Student: An arginine catches my eye on this target, a GIY-YIG nuclease family protein from bacteria, because the starting VH sets a glutamate against it. These are the sequences.
Target: MTEDKFFVYILRSLRQSDKVYVGFTTNIQRRLDEHNAGTQTYFHRYAPWKLITYVVFHDRTTALAFEQYLKSPSGKAFAVKHLLPPVQN
Starting antibody, VH and VL: VH: EVQLVESGGGLVQPGGSLKLSCAASGFPLGLFFMHWVRQASGKGLEWVGRIESKAAGGATAYAASMRGRLTISRDDSKNTAFLQMNSLKSDDTAMYYCVITFSENQSQWGQGTLVTVSS VL: DIVMTQSPLSLSVTPGEPASISCRSSQSDEETFINENYEWYLQKPGQSPQPLIYLIPMLSSGVPDRFSGSGSGTDFTLKIIRVEAEDAGTYYCMQRQDGPFTFGQGTRLEIK

Predicted complex (target, then binder):
């Protein structure tokens, strides 16, 4: 019995600590490495990134819906309140 | 097999009303945001409005030019979303598309339904 | 509101030659939540927009590898290595968040 895993993750920029990114992936380590690799990728302007929170789903549709929720105004408020540690001064 | 099929377009006189439908198949519509986008003949694409997923609270938002004349709704038991348009003007003549976004996946578009506002 | 600005607005290309279309977003760097959802579409005459590129640089299903997308932040480029007759149409860039979507003005590509 093999269960697929679908990750909804939140990154915080180490370059600008007030910046976060919400994403979806099936391989969290590979995706984090992609966010941090090279100077030529579309993610590099705030690299390096640190993984701070992720949620694992076994249903792809549910994971995609949750990611979209977190990008909505109410989902961002939820994430700031419950999923993101305070920005350190 | 994600599919979106718009219907309900047609000819309507200025000041009239029309209700468009977007029937979804292959996924549960209520879990995702659904958008309406229009395109007048020979013109660019224009976002009209959206309805949020149930998890986000189902709130609606509309383009400023359309505020007060539109209502977006959905019936999840029929997996269908709607665009009610009132007080139609001739410059509302356009092809109307429903669009579903899956966040970090490509967007899905219907084939569109034509609305013609003419006396 | 975010404004997407395309250039050029019209382009005439000889078959087999390269083409390049640029798009710039007016999105502010003040946002806490980074949005990287930028897409490219092709609309052929009489058809609905067809996806070409999503979450730059991902090619949509069925799109030939002569198409590529690049860029980050607010500046994006769509390139066609060798233009073919079937590439004719109007190209749009789009940004998407939870709404509103905003689109570039379109770039009409004609094949000589």
């Amino acid at each position: 019995m093999t269960e697929d895993k679908f990750f909804v993750y939140i990154l915080r920029s180490l370059r600008q600590s007030d910046k976060v990114y919400v994403g979806f992936t099936t391989n969290i380590q590979r995706r984090l490495d992609e966010h941090n690799a090279g100077t030529q990728t579309y993610f590099h302007r705030y690299a390096p990134w640190k993984l701070i929170t992720y949620v694992v789903f076994h249903d792809r549709t549910t994971a995609l819906a949750f990611e979209q929720y977190l990008k909505s105004p109410s989902g961002k408020a939820f994430a700031v309140k419950h999923l993101l540690p305070p920005v350190q001064n | 097999e994600v599919q979106l099929v718009e219907s309900g377009g047609g000819l309507v006189q200025p000041g009239g009303s029309l209700k468009l439908s977007c029937a979804a198949s292959g996924f549960p519509l209520g879990l995702f945001f659904m958008h309406w986008v229009r395109q007048a003949s020979g013109k660019g694409l224009e976002w009209v409005g959206r309805i949020e997923s149930k998890a986000a609270g189902g709130a609606t938002a509309y383009a400023a030019s359309m505020r007060g004349r539109l209502t977006i709704s959905r019936d999840d038991s029929k997996n269908t979303a709607f665009l009610q348009m009132n007080s139609l003007k001739s410059d509302d003549t356009a092809m109307y598309y429903c669009v579903i976004t899956f966040s970090e996946n490509q967007s899905q578009w219907g084939q569109g339904t034509l609305v013609t506002v003419s006396s | 509101d975010i404004v997407m600005t395309q250039s050029p607005l019209s382009l005439s290309v000889t078959p087999g030659e390269p083409a390049s279309i640029s798009c710039r977003s007016s999105q502010s760097d003040e946002e806490t939540f980074i949005n990287e959802n930028y897409e490219w579409y092709l609309q052929k005459p009489g058809q609905s927009p067809q996806p070409l590129i999503y979450l730059i640089p991902m090619l949509s299903s069925g799109v030939p590898d002569r198409f590529s997308g690049s860029g980050s932040g607010t500046d994006f480029t769509l390139k066609i290595i060798r233009v073919e007759a079937e590439d004719a149409g109007t190209y749009y860039c789009m940004q998407r968040q939870d709404g509103p979507f905003t689109f570039g003005q379109g770039t009409r590509l004609e094949i000589k």
Numbering runs sequentially along each chain. The arginine is target R31, and the glutamate is VH E104. What else holds the two together?

Tutor: Everything here, structures and binding effects alike, is computed, not measured. In the model, E104 in CDR-H3 also hydrogen-bonds to target Y21. VH F32 and F33 in CDR-H1 lie along the helix holding T61, L64, A65 and Q68. In CDR-L1, VL F33 sits among V20, V22, K76, A79 and V80, while T32 and I34 pair backbone to backbone with strand residue V20. This design is the first reference.

Student: Trial 1 combines VH F33D with VL D98Y. F33 rests on Q68 and S72, and its backbone hydrogen-bonds to Q68. D98, in CDR-L3, only grazes K71. What happens?

Tutor: The pair ranks lower, so the reference stays. Neither new side chain gets a dependable placement. Perhaps a charged aspartate cannot replace the greasy surface of F33, but the two mutations are not separated.

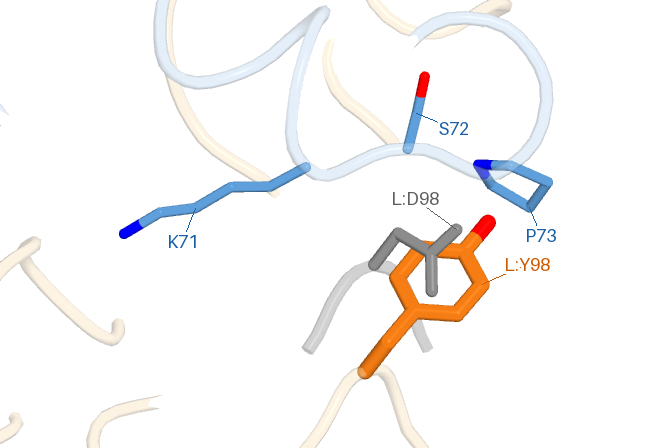
With the old side chain in gray, the new one in orange and the target in blue, this close-up shows VL D98Y near K71, S72 and P73. In every panel, a dashed line is a polar contact in that particular model; only those that persist from model to model count as bonds in the text.

Student: Trial 2 stays in CDR-L1 with VL T32M and N35E. T32 touches V20 through its backbone alone, and N35 has no steady contact. Does filling those positions matter?

Tutor: Predicted binding is essentially unchanged, and the reference is kept. M32 retains the backbone pairing and adds contact with V20 and V80, while E35 lies against K71. Both contacts make chemical sense, greasy on greasy and acid near base, yet they bring no computed gain here.

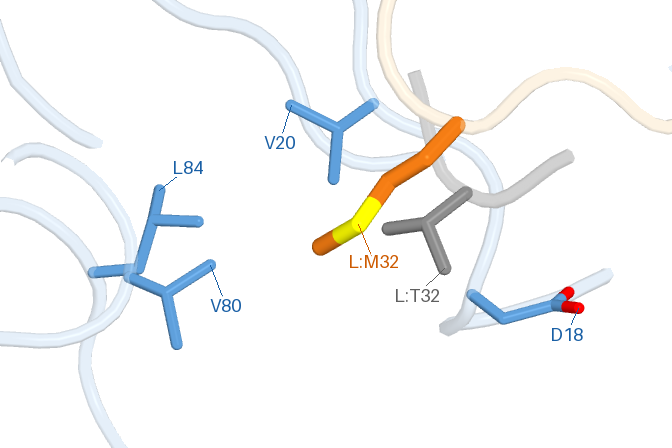
Close-up of VL T32M, with target residues D18, V20, V80 and L84.

Student: Trial 3 has four mutations: VH F32S and F102G, and VL L55N and I56L. F32 covers T61, L64 and A65. F102 brushes L64, L55 brushes R31 and Y42, and I56 brushes Y42. How does it fare?

Tutor: Computed binding goes down by a large margin, and the reference stands. No new side chain is placed with confidence. Serine is small and polar, so losing the ring of F32 is a likely cost, though four changes at once leave the blame shared.

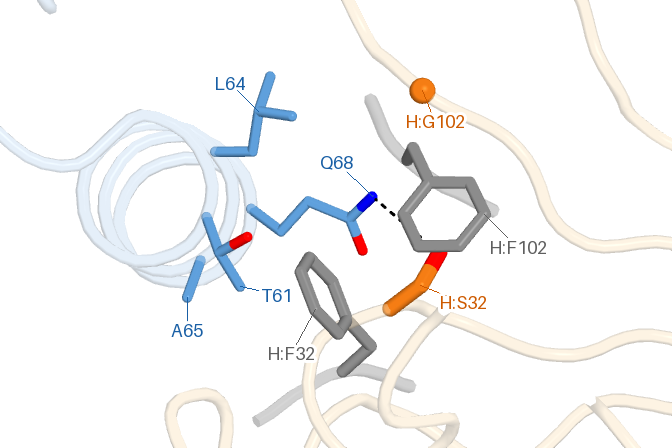
Close-up of VH F32S and F102G, with target residues T61, L64, A65 and Q68.

Student: In trial 4, VH L31E joins VH E104D. L31 leans on A65 from CDR-H1, and E104 has the contacts with R31 and Y21 that we began with. Can a shorter acid do the same job?

Tutor: This pair is strongly disfavored by the calculation, so neither mutation is carried forward. The model gives no reliable contacts for either residue. E31 puts a charge where a greasy side chain met alanine, which may hurt. Aspartate keeps the charge at 104, so this trial alone cannot condemn it.

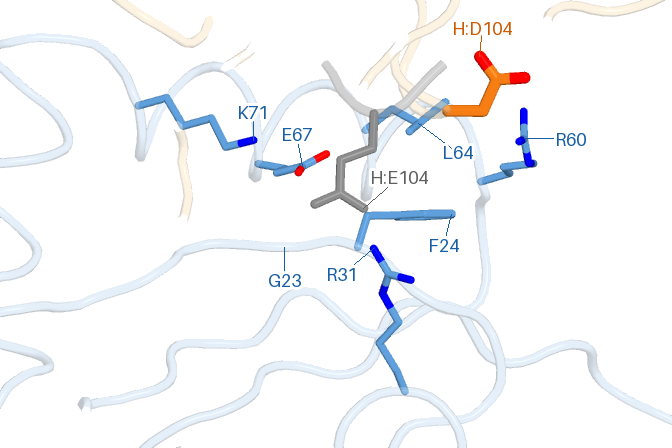
Close-up of VH E104D, laid onto the earlier design's pose, with target residues including R31, R60, E67 and K71.

Student: Trial 5 swaps rings for rings: VH F32W, against T61, L64 and A65, and VL F33Y, in the pocket formed by V20, V22, K76, A79 and V80. Both stay aromatic. Is that enough?

Tutor: It is not, according to the prediction: the double mutant ranks far lower and the reference holds. Neither ring is confidently placed. Tryptophan is bulkier and tyrosine brings a polar hydroxyl to a mostly greasy pocket, so either could be at fault.

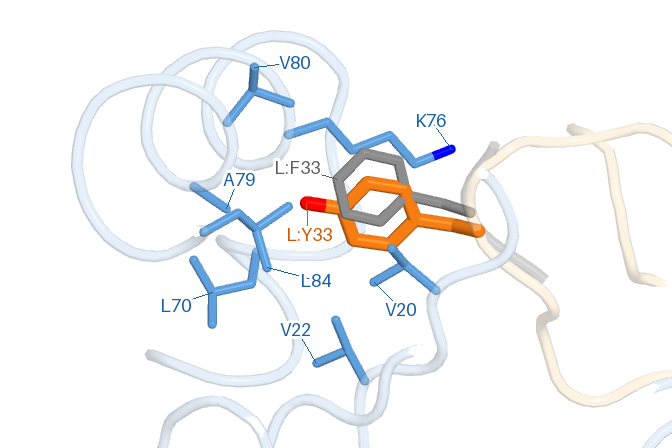
Close-up of VL F33Y, with target residues including V20, V22, K76, A79 and V80.

Student: Trial 6 repeats VL F33Y, now beside VH E104N. Asparagine resembles glutamate in being polar, but has no charge to offer R31. What does the calculation say?

Tutor: The complex is predicted to be strongly destabilized, and the reference remains. Again no trustworthy contacts emerge for the new residues. Losing the negative charge near R31 is a plausible cause. F33Y now appears in two poor results, but never by itself.

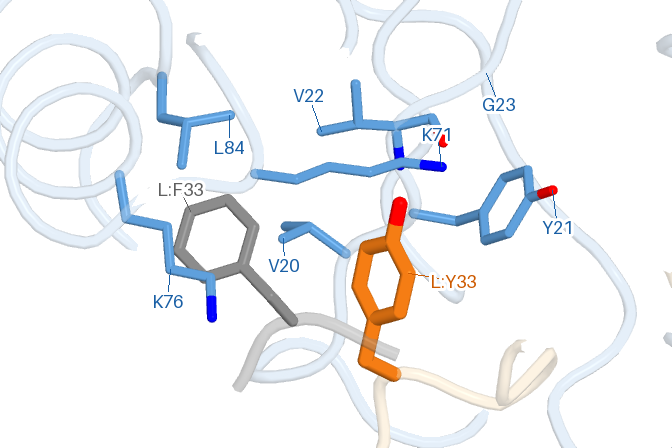
Close-up of VL F33Y, laid onto the earlier design's pose, with target residues including V20, V22, K71 and K76.

Student: Trial 7 brings VH F32T together with VL D29S, F33K and L55I. F32 and F33 fill the greasy contacts we know, D29 hydrogen-bonds to K19 through its backbone, and L55 skims R31 and Y42. What is the result?

Tutor: Predicted binding is greatly reduced, leaving the reference in place. None of the four replacements has a clear position. F33K would bring a positive charge close to K76 and into greasy surroundings, a reasonable suspect among several.

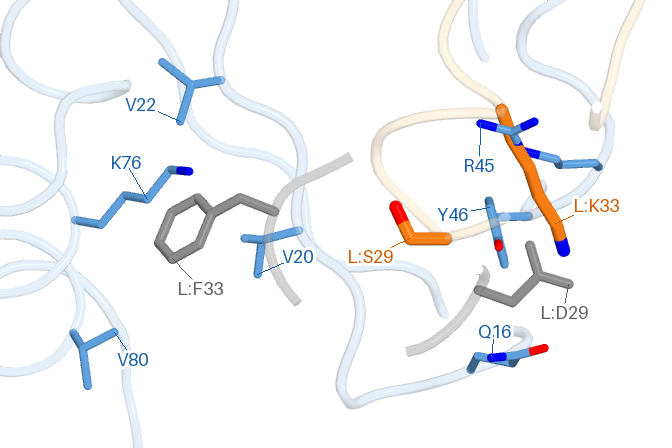
Close-up of VL F33K and D29S, laid onto the earlier design's pose, with target residues including V20, V22, R45 and K76.

Student: In trial 8, VH E104H faces R31 and Y21, while VL I34E replaces an isoleucine that touches K19, Y21 and Y46 and pairs with V20 through its backbone. Does the swap of character pay?

Tutor: The calculation disfavors it heavily, and both mutations are dropped. The new contacts are unresolved. Histidine gives up the acid that faces R31, and glutamate gives up greasy contact with the tyrosines; the trial cannot say which matters more.

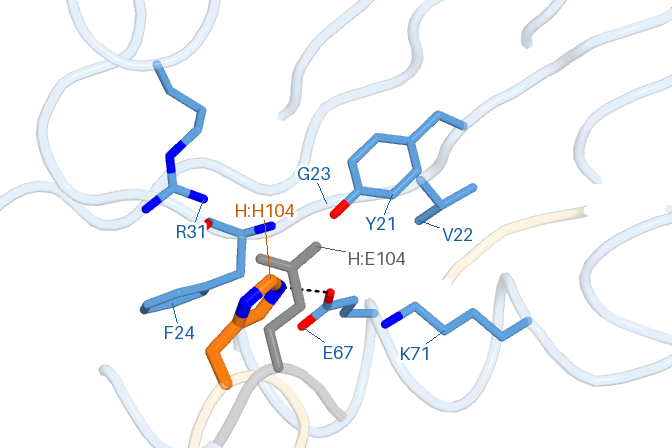
Close-up of VH E104H, with target residues including Y21, F24, R31 and E67.

Student: Trial 9 returns to VH F33, this time as F33L, with VL T32Y. F33 sits on Q68 and S72; T32 pairs with V20 through its backbone. Is a greasy leucine a fair stand-in?

Tutor: This variant ranks lower, so the reference does not change. Neither new residue settles confidently. Leucine is greasy but not aromatic, so greasiness alone may not satisfy this position, though T32Y could equally be responsible.

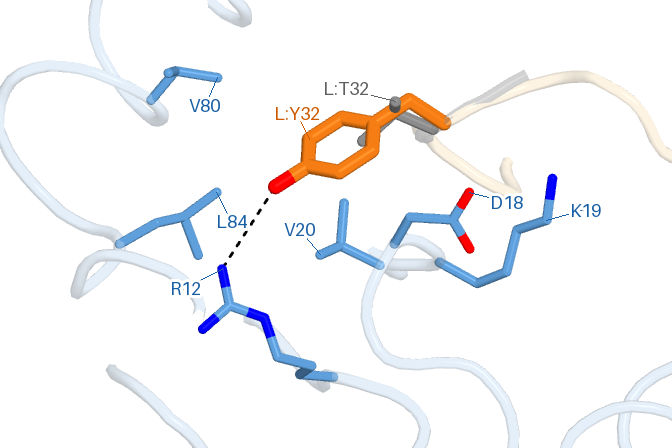
Close-up of VL T32Y, with target residues including K19, V20, V80 and L84.

Student: Trial 10 places two tryptophans in VH, A56W and E104W. A56, in CDR-H2, touches Y69 and hydrogen-bonds to S74 through its backbone. E104 is the acid by R31. Could large rings gain surface?

Tutor: Computed binding falls sharply, and the reference is retained. Neither tryptophan finds a credible resting place. One replaces a very small side chain and the other removes a charge, so bulk and lost charge are both possible reasons.

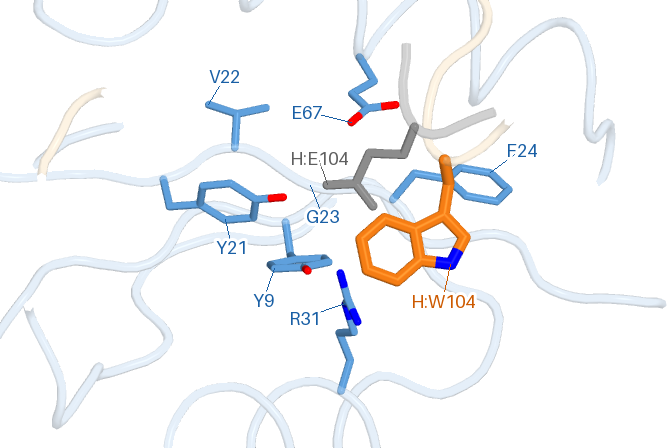
Close-up of VH E104W, laid onto the earlier design's pose, with target residues including Y21, F24, R31 and E67.

Student: Trial 11 adds acids: VH Q106E in CDR-H3 and VL N35E in CDR-L1. Neither old residue has a steady target contact. N35E was in trial 2 as well. What changes with this partner?

Tutor: The pair is predicted to stabilize the complex, and both mutations enter the new reference. E35 lies lightly near Y42, K71 and K76, where a negative charge suits the lysines. E106 still has no steady contact, so its share is unexplained.

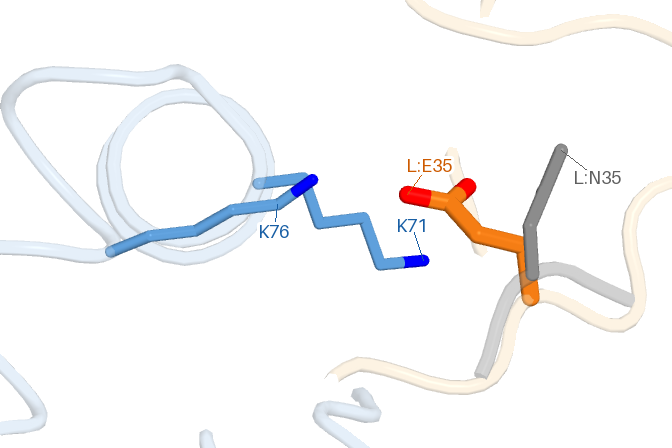
Close-up of VL N35E, with target residues K71 and K76.

Student: Trial 12 builds on that with VH A55L and VL T32M. A55, in CDR-H2, skims Y69 and S74, and T32 still pairs with V20. Does more greasy surface help?

Tutor: Predicted binding is improved, and both mutations are carried forward. L55 now reaches F66 and Y69, and M32 keeps its backbone pairing while covering V20 and V80. Added greasy contact probably contributes, without showing which mutation does more. VH E104 again bridges to R31, although it also lies near the like-charged E67.

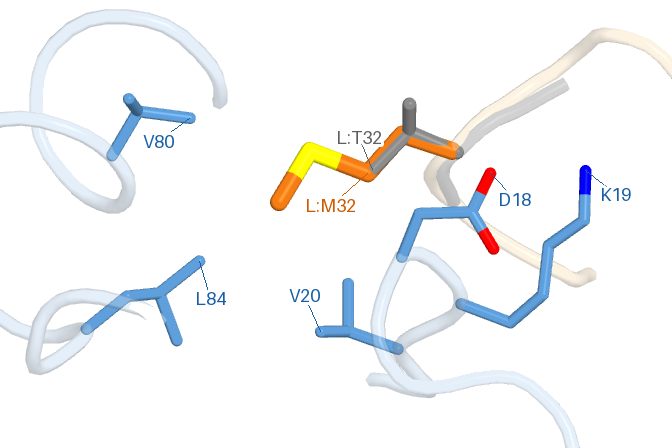
Close-up of VL T32M, with target residues including K19, V20, V80 and L84.

Student: Trial 13 tests VH T101I and VL P57S. T101, in CDR-H3, hydrogen-bonds to Q68 through both backbone and side chain; P57, in CDR-L2, grazes T41. Is the side-chain bond essential?

Tutor: Apparently not: the outcome is level with the reference, which is kept. I101 holds on to the backbone bond, and S57 has no steady contact. The surviving backbone bond may explain the tolerance, even though VL D29 loses its bond to K19.

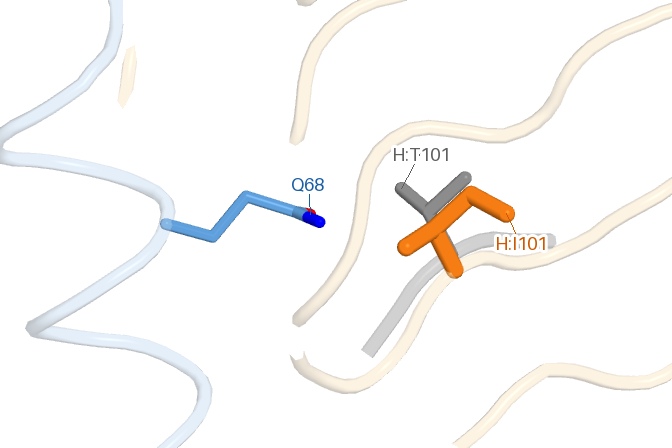
Close-up of VH T101I, with target residue Q68.

Student: Trial 14 keeps T101I and adds VH E104D, VL E31G and VL I34L. E31 bonds to K19 through its backbone, and I34 touches K19, Y42 and Y46. Where does this combination land?

Tutor: No clear change in computed binding, so the reference stays. D104 bridges to K71 instead of R31 and bonds to Y21. G31 keeps the backbone bond, and L34 reaches Y21, Y42, F43, Y46 and W49. Losses elsewhere, including L55 against F66 and E35 against K71, may offset those gains.

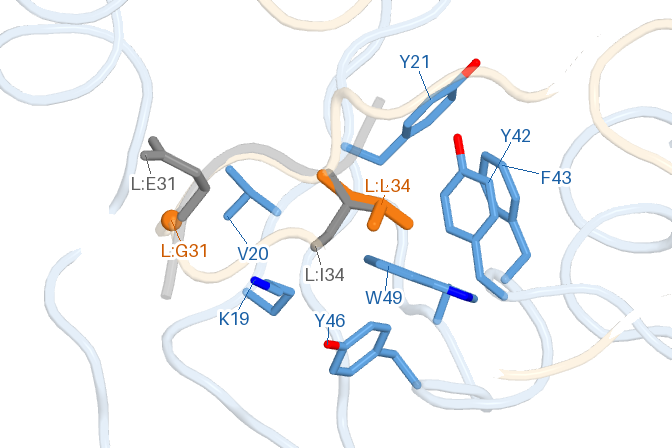
Close-up of VL I34L and E31G, with target residues including K19, V20, Y42, Y46 and W49.

Student: Trial 15 changes two VL residues without steady target contacts, N37A in CDR-L1 and G99F in CDR-L3. Can such positions matter at all?

Tutor: They can, by this prediction: the variant ranks lower and the reference holds. A37 and F99 still meet nothing on the target. Nearby, E36 gains a salt bridge with R31 while E35 loses one with K76. The contacts do not account for the drop.

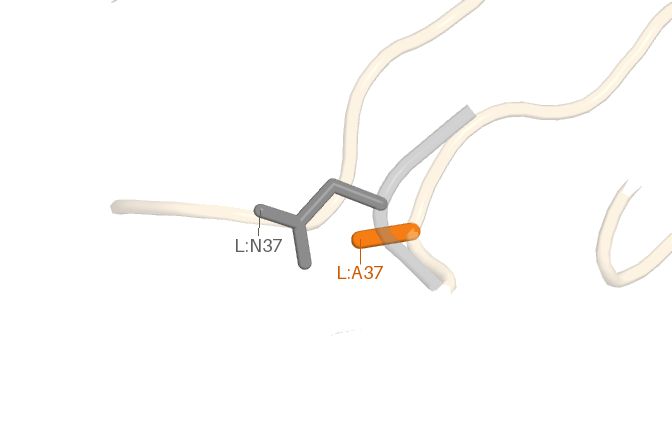
Close-up of VL N37A, with no target residue near enough to be drawn.

Student: Trial 16 pairs VH L31T with VH E52P. L31 lightly meets T61, A65 and Q68, and E52, in CDR-H2, skims P73. What do they do?

Tutor: The complex is predicted to be badly destabilized, so both are left out. T31 still brushes T61 and A65, P52 touches nothing steadily, and the whole pose shifts. VL E31 and M32 lose their backbone bonds to K19 and V20, a likely part of the cost.

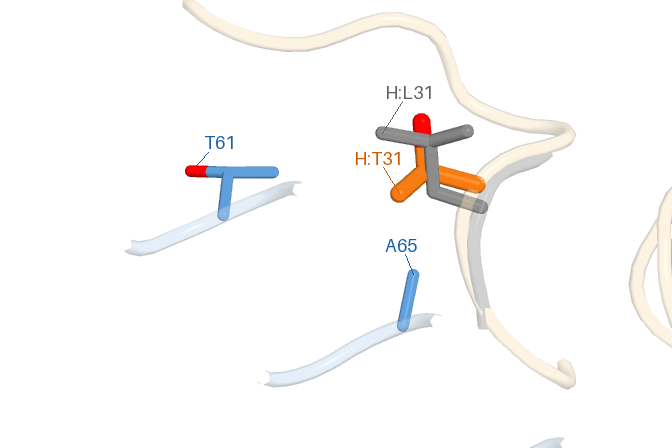
Close-up of VH L31T, with target residues T61 and A65.

Student: Trial 17 joins VH E104D with VL E30T, I34L and Q97H. E104 bridges to R31 near E67, E30 grazes K19, I34 touches K19, Y42 and Y46, and Q97, in CDR-L3, has no steady contact. How does it compare?

Tutor: It ranks higher than the reference, and all four mutations are adopted. D104 bridges to R60 and meets F24 and L64, while L34 adds W49 to its contacts. E35 now bridges to K71. The acid's new partner and the extra greasy contact plausibly help; T30 still only grazes K19, and H97 stays clear of the target.

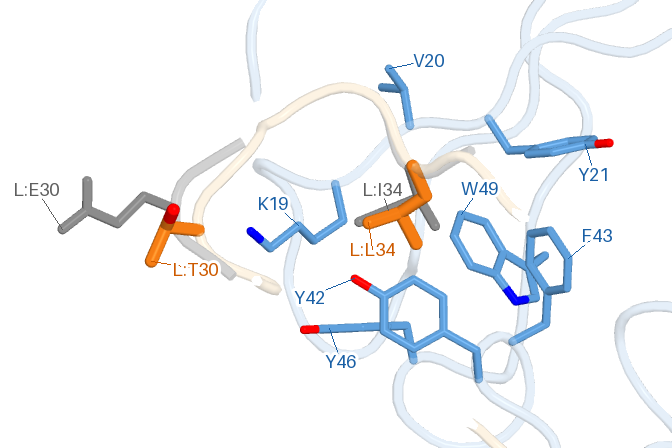
Close-up of VL I34L and E30T, with target residues including K19, V20, Y42, Y46 and W49.

Student: Which design is the best overall, then?

Tutor: The one from trial 17. It carries VH A55L, E104D and Q106E, with VL E30T, T32M, I34L, N35E and Q97H. It ranks far higher than the start, on an interface modelled with moderate confidence.
Final design, VH and VL: VH: EVQLVESGGGLVQPGGSLKLSCAASGFPLGLFFMHWVRQASGKGLEWVGRIESKLAGGATAYAASMRGRLTISRDDSKNTAFLQMNSLKSDDTAMYYCVITFSDNESQWGQGTLVTVSS VL: DIVMTQSPLSLSVTPGEPASISCRSSQSDTEMFLEENYEWYLQKPGQSPQPLIYLIPMLSSGVPDRFSGSGSGTDFTLKIIRVEAEDAGTYYCMQRHDGPFTFGQGTRLEIK

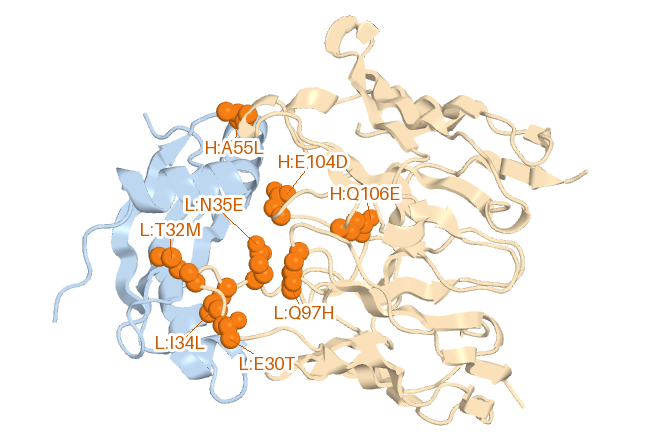
The whole final complex, target in pale blue and binder in pale orange, with side chains that differ from the start as orange spheres.

Student: What does this target want from a binder?

Tutor: The predictions favor greasy side chains at the core and acids around it. VH F32 and F33 serve the helix around Q68: serine, threonine and tryptophan at 32, and aspartate and leucine at 33, all appear in losing trials. VL F33 fits the V20 and V80 pocket, where tyrosine and lysine fare badly. VL 34 suits isoleucine or leucine, near the target's tyrosines, and methionine at VL 32 covers V20 while keeping the backbone pairing.

Student: And the charges?

Tutor: VH 104 appears to want an acid near R31, R60 and K71. Asparagine, histidine and tryptophan all accompany large losses; aspartate loses beside L31E, but ties and then wins in other company. VL E35 suits K71 and K76, though its benefit depends on the background. At VH 55, leucine reaches Y69, while neighboring A56 is better left small. VH 101 tolerates isoleucine, since the backbone bond to Q68 remains.

Student: What should a designer avoid?

Tutor: Polar or charged replacements in the greasy core, loss of the acid at VH 104, and changes that disturb the CDR-L1 backbone bonds to K19 and V20. Most mutations come in groups, so these are leanings rather than proofs, and whether any of these designs really binds is unknown.